Scientist: The target is the tRNA threonylcarbamoyladenosine biosynthesis protein TsaE, from Bacteroidales.

Target sequence: MKTEFEYTLDEIESAASEIIKAFDGRKIVRFIGEMGAGKTTMIKSLCKLLGVDEEVTSPTFAIVNEYEGAGCRVFHFDFYRVKNQQEAIDLGLADYFYSGEYVFMEWPQLVDDFMPDDVVTLTIKEIDPTKRHATVEFA

Starting nanobody sequence: QVQLQESGGGLVQPGGSLRLSCAASGSIFLISTAGWYRQAPGKQRELVAAIFGKGPTDYADSVKGRFTISRDNAKNTVYLQMNSLKPEDTAVYYCTALFPGLPDPYWGQGTQVTVSS

Backbone model:
Amino acid sequence: MKTEFEYTLDEIESAASEIIKAFDGRKIVRFIGEMGAGKTTMIKSLCKLLGVDEEVTSPTFAIVNEYEGAGCRVFHFDFYRVKNQQEAIDLGLADYFYSGEYVFMEWPQLVDDFMPDDVVTLTIKEIDPTKRHATVEFA
Amino acid sequence: QVQLQESGGGLVQPGGSLRLSCAASGSIFLISTAGWYRQAPGKQRELVAAIFGKGPTDYADSVKGRFTISRDNAKNTVYLQMNSLKPEDTAVYYCTALFPGLPDPYWGQGTQVTVSS
Repeated sequence: MKTEFEYTLDEIESAASEIIKAFDGRKIVRFIGEMGAGKTTMIKSLCKLLGVDEEVTSPTFAIVNEYEGAGCRVFHFDFYRVKNQQEAIDLGLADYFYSGEYVFMEWPQLVDDFMPDDVVTLTIKEIDPTKRHATVEFA
Repeated sequence: QVQLQESGGGLVQPGGSLRLSCAASGSIFLISTAGWYRQAPGKQRELVAAIFGKGPTDYADSVKGRFTISRDNAKNTVYLQMNSLKPEDTAVYYCTALFPGLPDPYWGQGTQVTVSS
């Protein structure tokens, strides 16, 4: 399944609403894009749709942040600083995958071998400073 | 109507072995990832072993070297081989799995393992 979107930053809330529908109920999502492409900005909008009221920022040394939504939780991972697969295992990925909650992963390439077969991949590319192209894909 | 059915639990003496099985039914898809959790009375449920989509495994420190998770795709079944069992391994063991196209993990009903002299 592959669905494409274009949006400006002013449209990001409307785009996030359509993007989450394209997940087709899937909760485990990898976010792909260059630095500055708008991954964290989209994650903020998705979290808002899920009822998260607190400030959403990219994790730093914690590697994962947990947010309370409306009837759900969101686990927001940033694997940018993760050095090897053993470090990812030590984070307890299984507990997050089996939680039944949303799992949003930035910089997920190191952990590709751990992904469920139909993990959602949301790819975001900058077209110009205000416009983005997004692709939602899963097997 | 996807269901996970555990079997293989029981009573065993310390130092003994058991093999737990978790068979999936009602799905046309193979188990994508699977894990075994356990819960002893008065304790929180804890991960024992996991096998991920492309084969990486994870084990609780307390079972490393004694327990082995594996799967048989032809039977759509996940196993936990438990060797050198200790009284501390006494718990209800639960199987969990993710399936393609299904958003939530599935859980078995649990099977009791009792390690006692």

All structures and binding effects here are computational predictions, with no experimental measurements behind them.

In the first trial, what does G35S do in the binder's CDR1?

Colleague: It is predicted to destabilize the complex greatly, so the starting design stays. Gly35 only grazes target Tyr98, whereas serine packs against it and forms a hydrogen bond. However, binder Phe52 loses contact with target Leu93, so making room for even a small side chain may shift the fit.

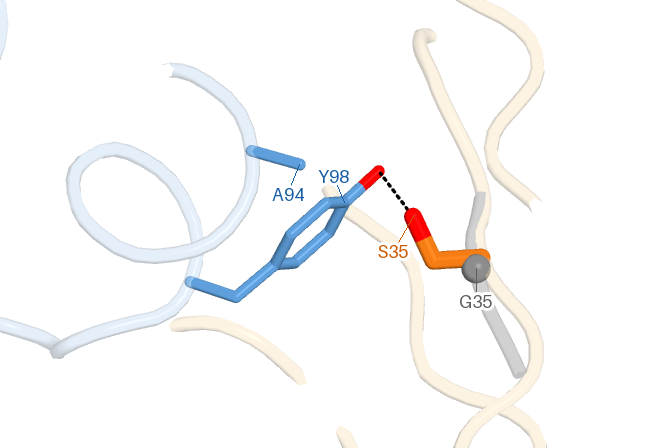
G35S near target Ala94 and Tyr98, with the old side chain gray, the new one orange and target residues blue. Dashes in these pictures mark polar contacts in a single prediction; the text goes by what most predictions agree on, which may be fewer bonds.

Scientist: What about F52I, in CDR2?

Colleague: It underperforms badly in silico. Phe52 rests against target Leu93, Ala94, Phe97 and Phe114, and with isoleucine no reliable binding arrangement emerges. A smaller, branched side chain probably cannot cover this hydrophobic patch as the ring does.

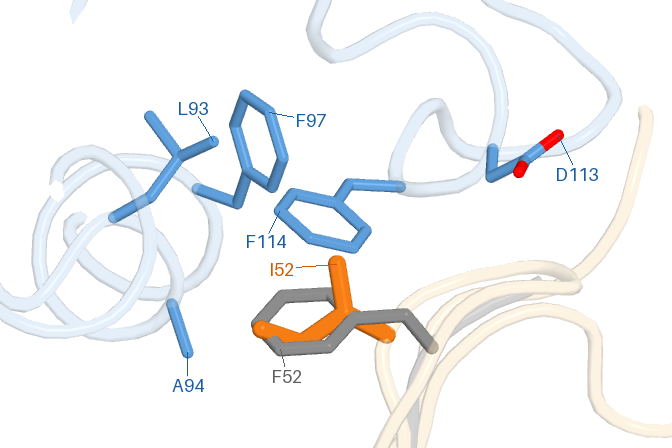
F52I beside target Leu93, Ala94, Phe97 and Phe114.

Scientist: And T33Y+K54R, across CDR1 and CDR2?

Colleague: Strong destabilization is predicted. Thr33 hydrogen-bonds to target Tyr98 and touches Pro116, while Lys54 makes a backbone hydrogen bond with target Asp113. The variant cannot be placed confidently. Tyrosine may be too bulky, but either mutation could be responsible.

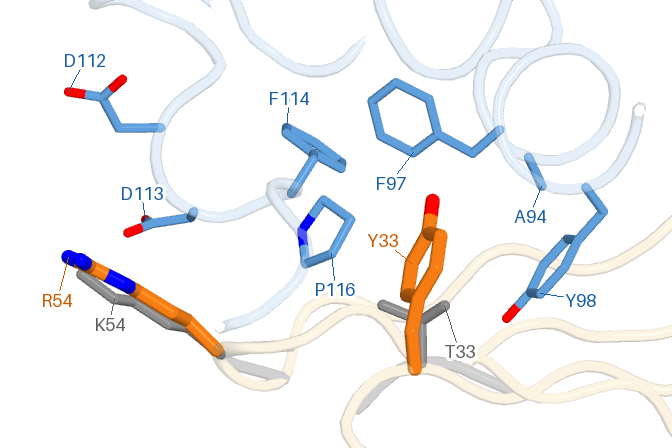
T33Y+K54R with target Tyr98, Asp113 and Pro116.

Scientist: How does F99M in CDR3 fare?

Colleague: It makes little difference in silico and is not kept. Both side chains merely brush target Asp118, suggesting a peripheral position. Binder Thr33 loses its hydrogen bond to target Tyr98 without evident cost.

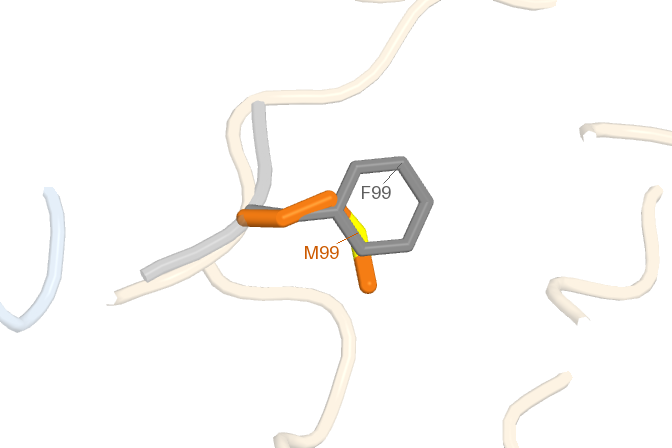
F99M, with no target residue close enough to draw.

Scientist: What happens with T33S?

Colleague: It is predicted to stabilize the complex and becomes the best design so far. Serine keeps the hydrogen bond to target Tyr98 but gives up packing against Pro116. Removing threonine's methyl group may ease a tight fit, though the contacts alone don't explain the gain.

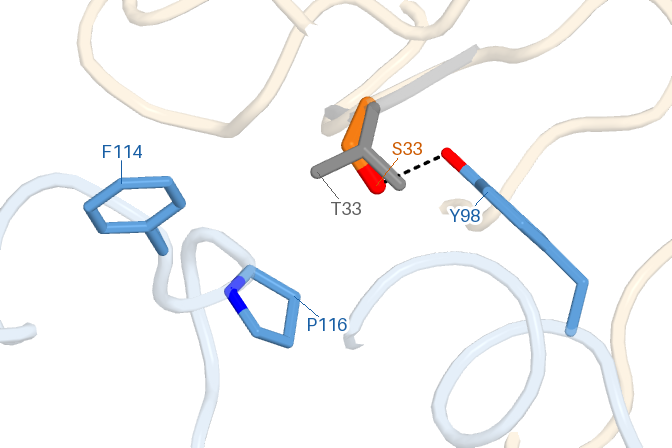
T33S near target Tyr98, Phe114 and Pro116.

Scientist: From there, what does S33N+G55D do?

Colleague: The pair underperforms heavily in silico, leaving no dependable model of the complex. Asparagine replaces the hydroxyl that bonds to target Tyr98, and aspartate adds negative charge where CDR2's Gly55 skims target Asp113. Crowding and repulsion are both plausible.

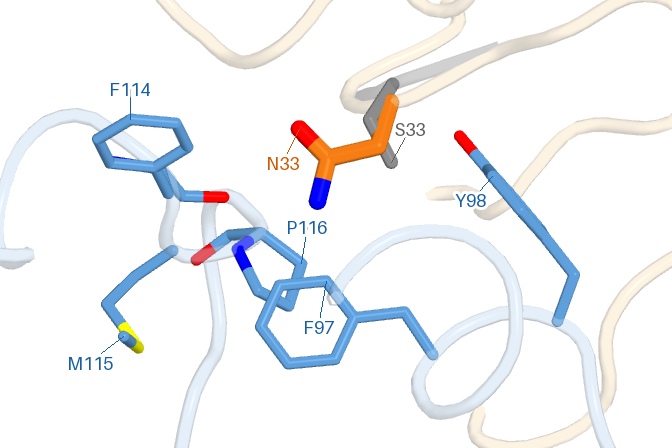
S33N laid onto the earlier design's pose, near target Tyr98 and Pro116.

Scientist: And G35S+G53W?

Colleague: This is predicted to be severely destabilizing, and the binder's placement becomes uncertain. Gly35 lies by target Tyr98, and CDR2's Gly53 by target Asp113, Phe114 and Met115. G35S already fares poorly alone, so tryptophan's share is unclear.

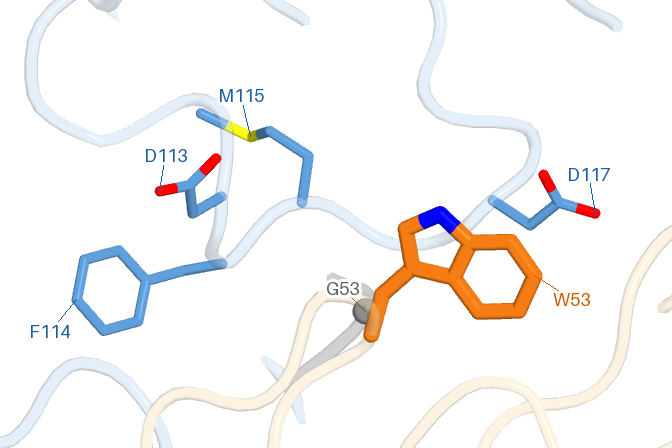
G53W beside target Asp113, Phe114, Met115 and Asp117.

Scientist: What about P100R, in CDR3?

Colleague: It outperforms the best design so far in silico and is carried forward. Proline hardly reaches target Asp117 and Asp118, whereas arginine packs against Asp117 and forms a salt bridge with it. A long, positive side chain seems to suit this acidic loop. Binder Ser32 also gains a hydrogen bond to target Asp117, and binder Pro103 meets target Arg26.

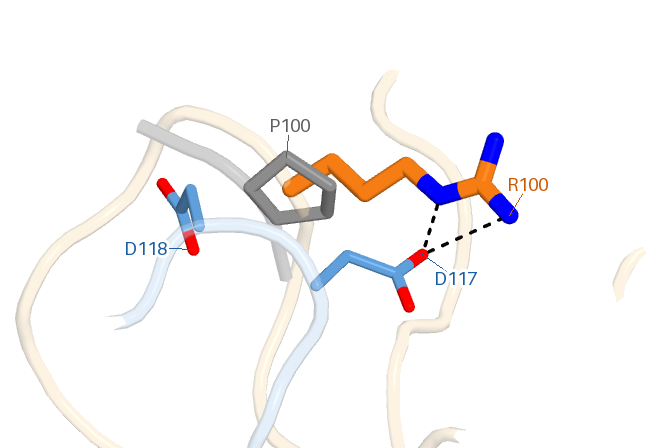
P100R near target Asp117 and Asp118.

Scientist: How does S32D+P56R compare?

Colleague: The pair is predicted to stabilize the complex, and both mutations are kept. In CDR2, Arg56 retains proline's packing against target Asp113 and Phe114 and adds a salt bridge to Asp113. In CDR1, Ser32 hydrogen-bonds only to target Asp117, while Asp32 bonds to the backbones of Asp117 and Asp118 and touches Pro116, although it sits near Asp117's like charge.

Elsewhere, binder Phe52 and Gly53 engage target Met115, and binder Ser33 packs against target Pro116. Some contacts go, including binder Lys54's backbone bond to target Asp113. Neither mutation can be credited alone.

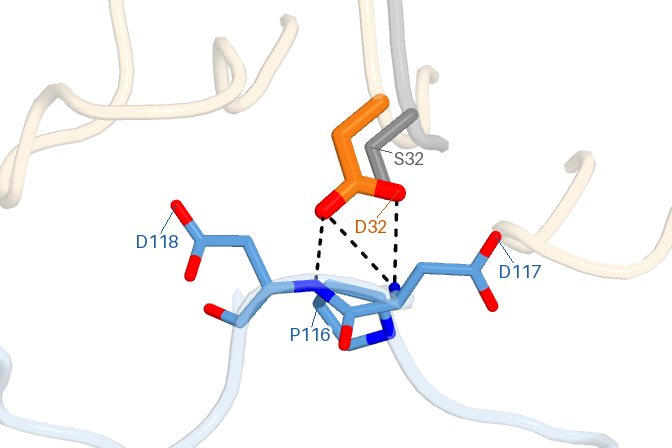
S32D beside target Pro116, Asp117 and Asp118.

Scientist: What does S33D do next door?

Colleague: It underperforms drastically in silico, with no trustworthy pose. Ser33 bonds to target Tyr98 and nestles against Pro116. A larger, charged group is probably costly to bury there.

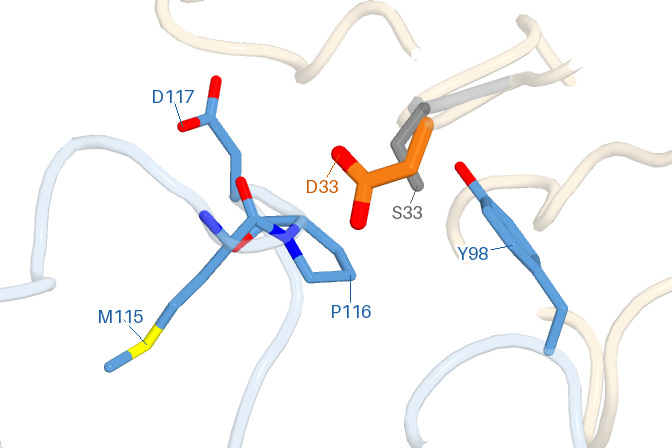
S33D laid onto the earlier design's pose, near target Tyr98, Pro116 and Asp117.

Scientist: And G101E, in CDR3?

Colleague: The prediction is essentially unchanged, so glycine stays. Either residue bonds to target Asp118 through its own backbone, which may explain why the side chain matters little.

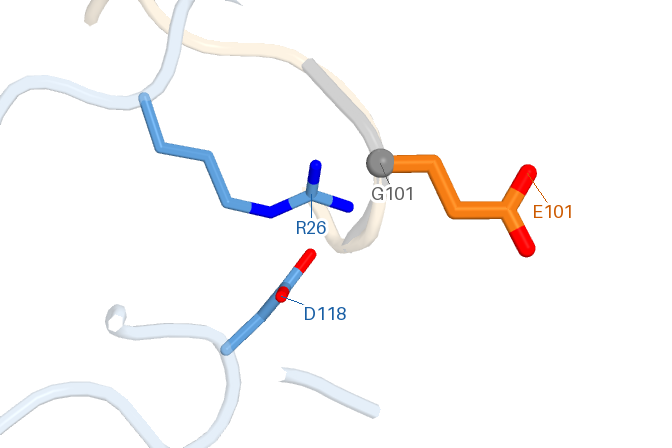
G101E near target Arg26 and Asp118.

Scientist: What comes of S33L+G53T?

Colleague: A large predicted destabilization. Leu33 packs against target Phe97, Tyr98 and Pro116 but lacks serine's hydrogen bond. Thr53 touches target Asp117 and loses glycine's backbone bond to Met115. Despite gains elsewhere, binder Lys54 also loses a salt bridge to target Asp117. Together, the larger residues may disturb how the loops sit.

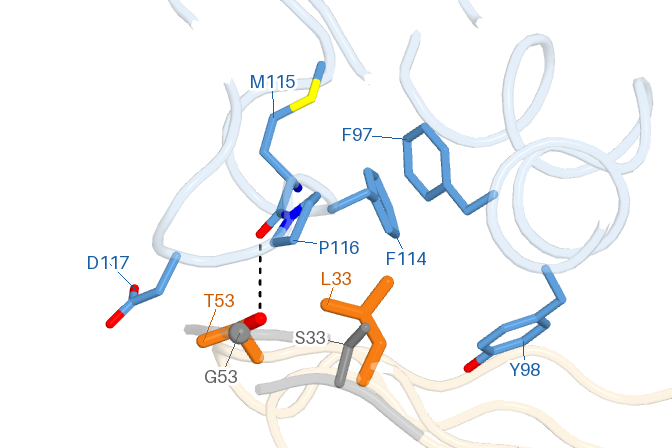
S33L+G53T with target Phe97, Tyr98, Met115, Pro116 and Asp117.

Scientist: How about D58E+L98V, in CDR2 and CDR3?

Colleague: It underperforms by a wide margin in silico. Like aspartate, Glu58 makes only glancing contact around target Ile89. Val98 keeps leucine's contacts with target Tyr98 and Pro116, but both it and binder Phe52 lose target Phe97. Thinner hydrophobic packing is a possible cause, though the mutations aren't separated.

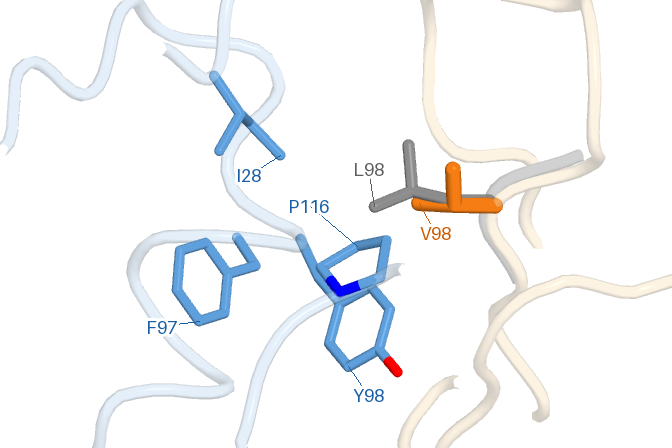
L98V among target Ile28, Phe97, Tyr98 and Pro116.

Scientist: What does T96I do in CDR3?

Colleague: It comes out about level in silico and is not adopted. Both residues pack against target Tyr98. Binder Ser33 trades its hydrogen bond to that tyrosine for packing, and binder Tyr37 and Phe52 each lose some packing. Isoleucine's extra hydrophobic surface may compensate.

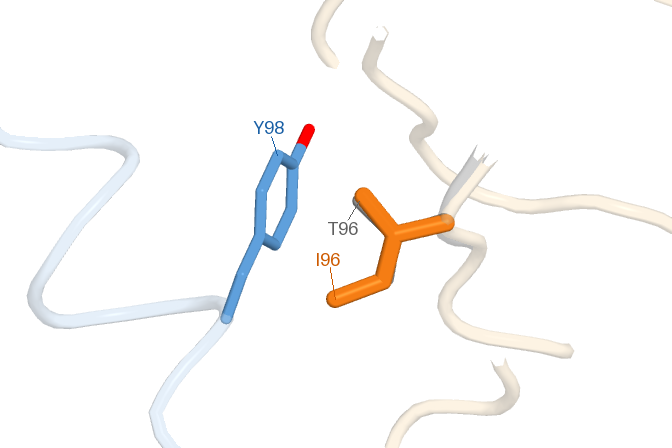
T96I beside target Tyr98.

Scientist: And R100F?

Colleague: No real change is predicted, and arginine stays. Phenylalanine gives up the salt bridge to target Asp117 but lies against both Asp117 and Asp118. Reaching this loop may therefore matter more than carrying a positive charge.

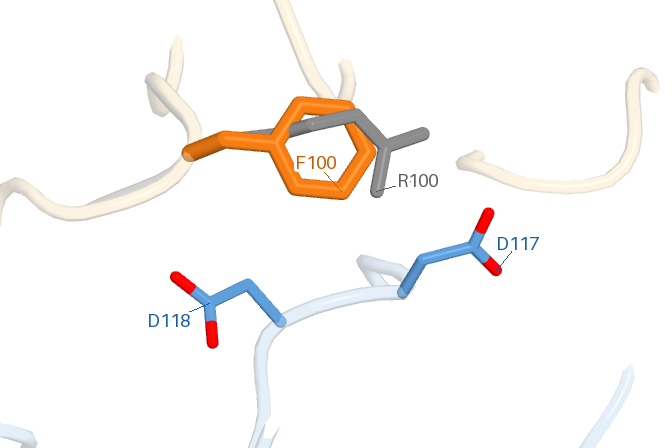
R100F near target Asp117 and Asp118.

Scientist: How does L98W fare?

Colleague: It is predicted to destabilize the complex. Tryptophan keeps leucine's contacts, reaches target Ile28 and hydrogen-bonds to target Phe97's backbone. Yet binder Phe52 loses its packing against Phe97, so the large ring may gain its contacts at a neighbor's expense.

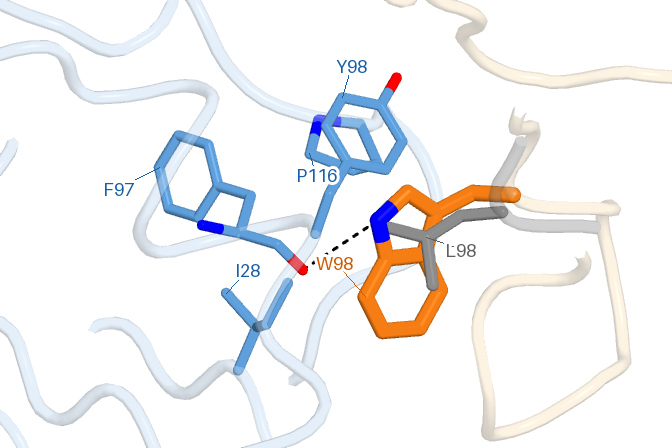
L98W among target Ile28, Phe97, Tyr98 and Pro116.

Scientist: What about D32A+F52L?

Colleague: It underperforms sharply in silico, and no convincing arrangement is found. Alanine cannot make Asp32's side-chain bonds to the target backbone at Asp117 and Asp118, and leucine removes the ring lying against target Ala94, Phe97, Phe114 and Met115. This echoes F52I, but both mutations may contribute.

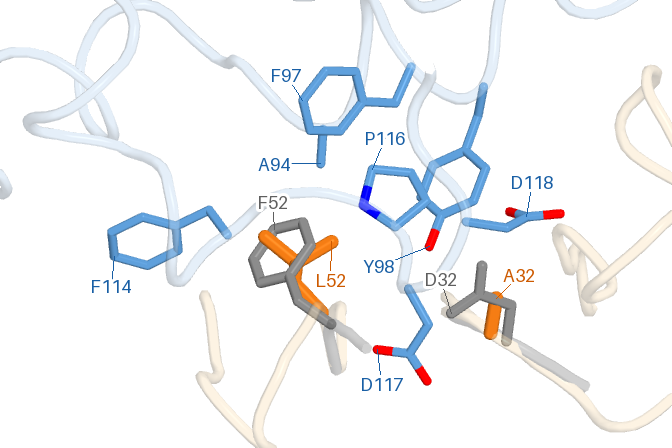
D32A+F52L with target Ala94, Phe97, Phe114, Asp117 and Asp118.

Scientist: And G53P+R100W?

Colleague: In silico it roughly ties with the best design so far, which stays. Pro53 loses glycine's backbone bond to target Met115 but packs against Pro116 and Asp117. Trp100 exchanges arginine's salt bridge for packing across target Asp117 and Asp118. The new packing may offset the lost polar contacts.

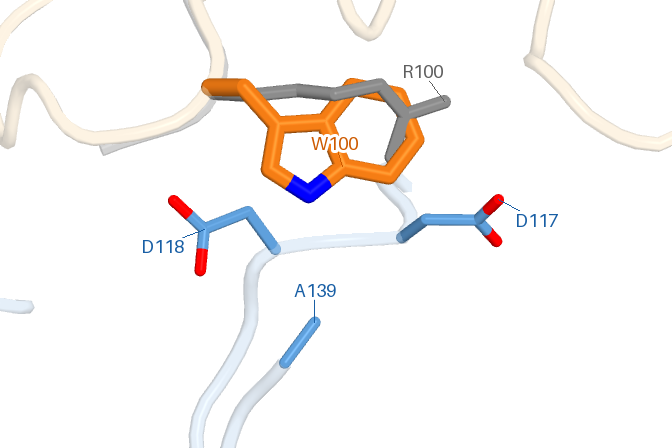
R100W near target Asp117, Asp118 and Ala139.

Scientist: Which design is best overall?

Colleague: The one carrying S32D+T33S+P56R+P100R, which far outperforms the start in silico and has a confidently predicted interface.

Final sequence: QVQLQESGGGLVQPGGSLRLSCAASGSIFLIDSAGWYRQAPGKQRELVAAIFGKGRTDYADSVKGRFTISRDNAKNTVYLQMNSLKPEDTAVYYCTALFRGLPDPYWGQGTQVTVSS

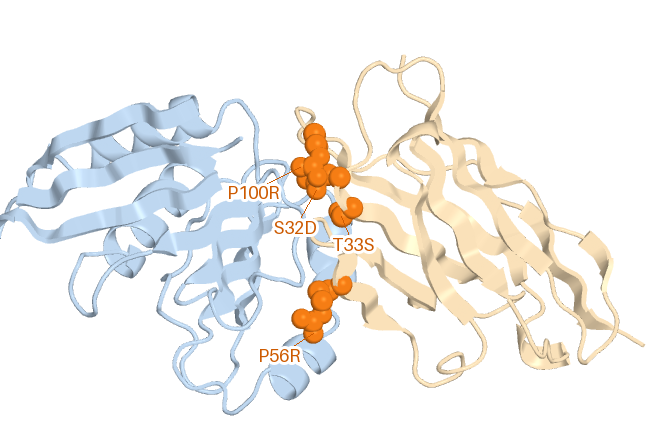
The final complex, with the target pale blue, the binder pale orange and side chains that differ from the start as orange spheres.

Scientist: So what does this target want from a binder?

Colleague: The predictions favor a snug fit around target Phe97, Tyr98, Phe114 and Pro116. On the binder, that means an aromatic Phe52, a medium-sized hydrophobic Leu98, a small hydroxyl-bearing Ser33 and no side chain at 35. Binder Ala34's backbone bonds to target Tyr98, and framework Tyr37 packs against that tyrosine while bonding to target Asp95.

Along the target's acidic loop, they favor a long or large residue at binder position 100, with arginine and aromatics faring similarly. Binder Asp32 and Arg56 are favored as a pair, one bonding to the loop's backbone and the other to target Asp113. Further salt bridges join binder Lys54 to target Asp117 and binder Asp104 to target Lys27.

In the binder, the predictions argue against removing the ring at 52, adding charge or probably bulk at 33, and putting serine at 35 or tryptophan at 98. Positions 99 and 101 look more forgiving. Near the hydrophobic center, preserving the existing fit appears to matter more than adding contacts.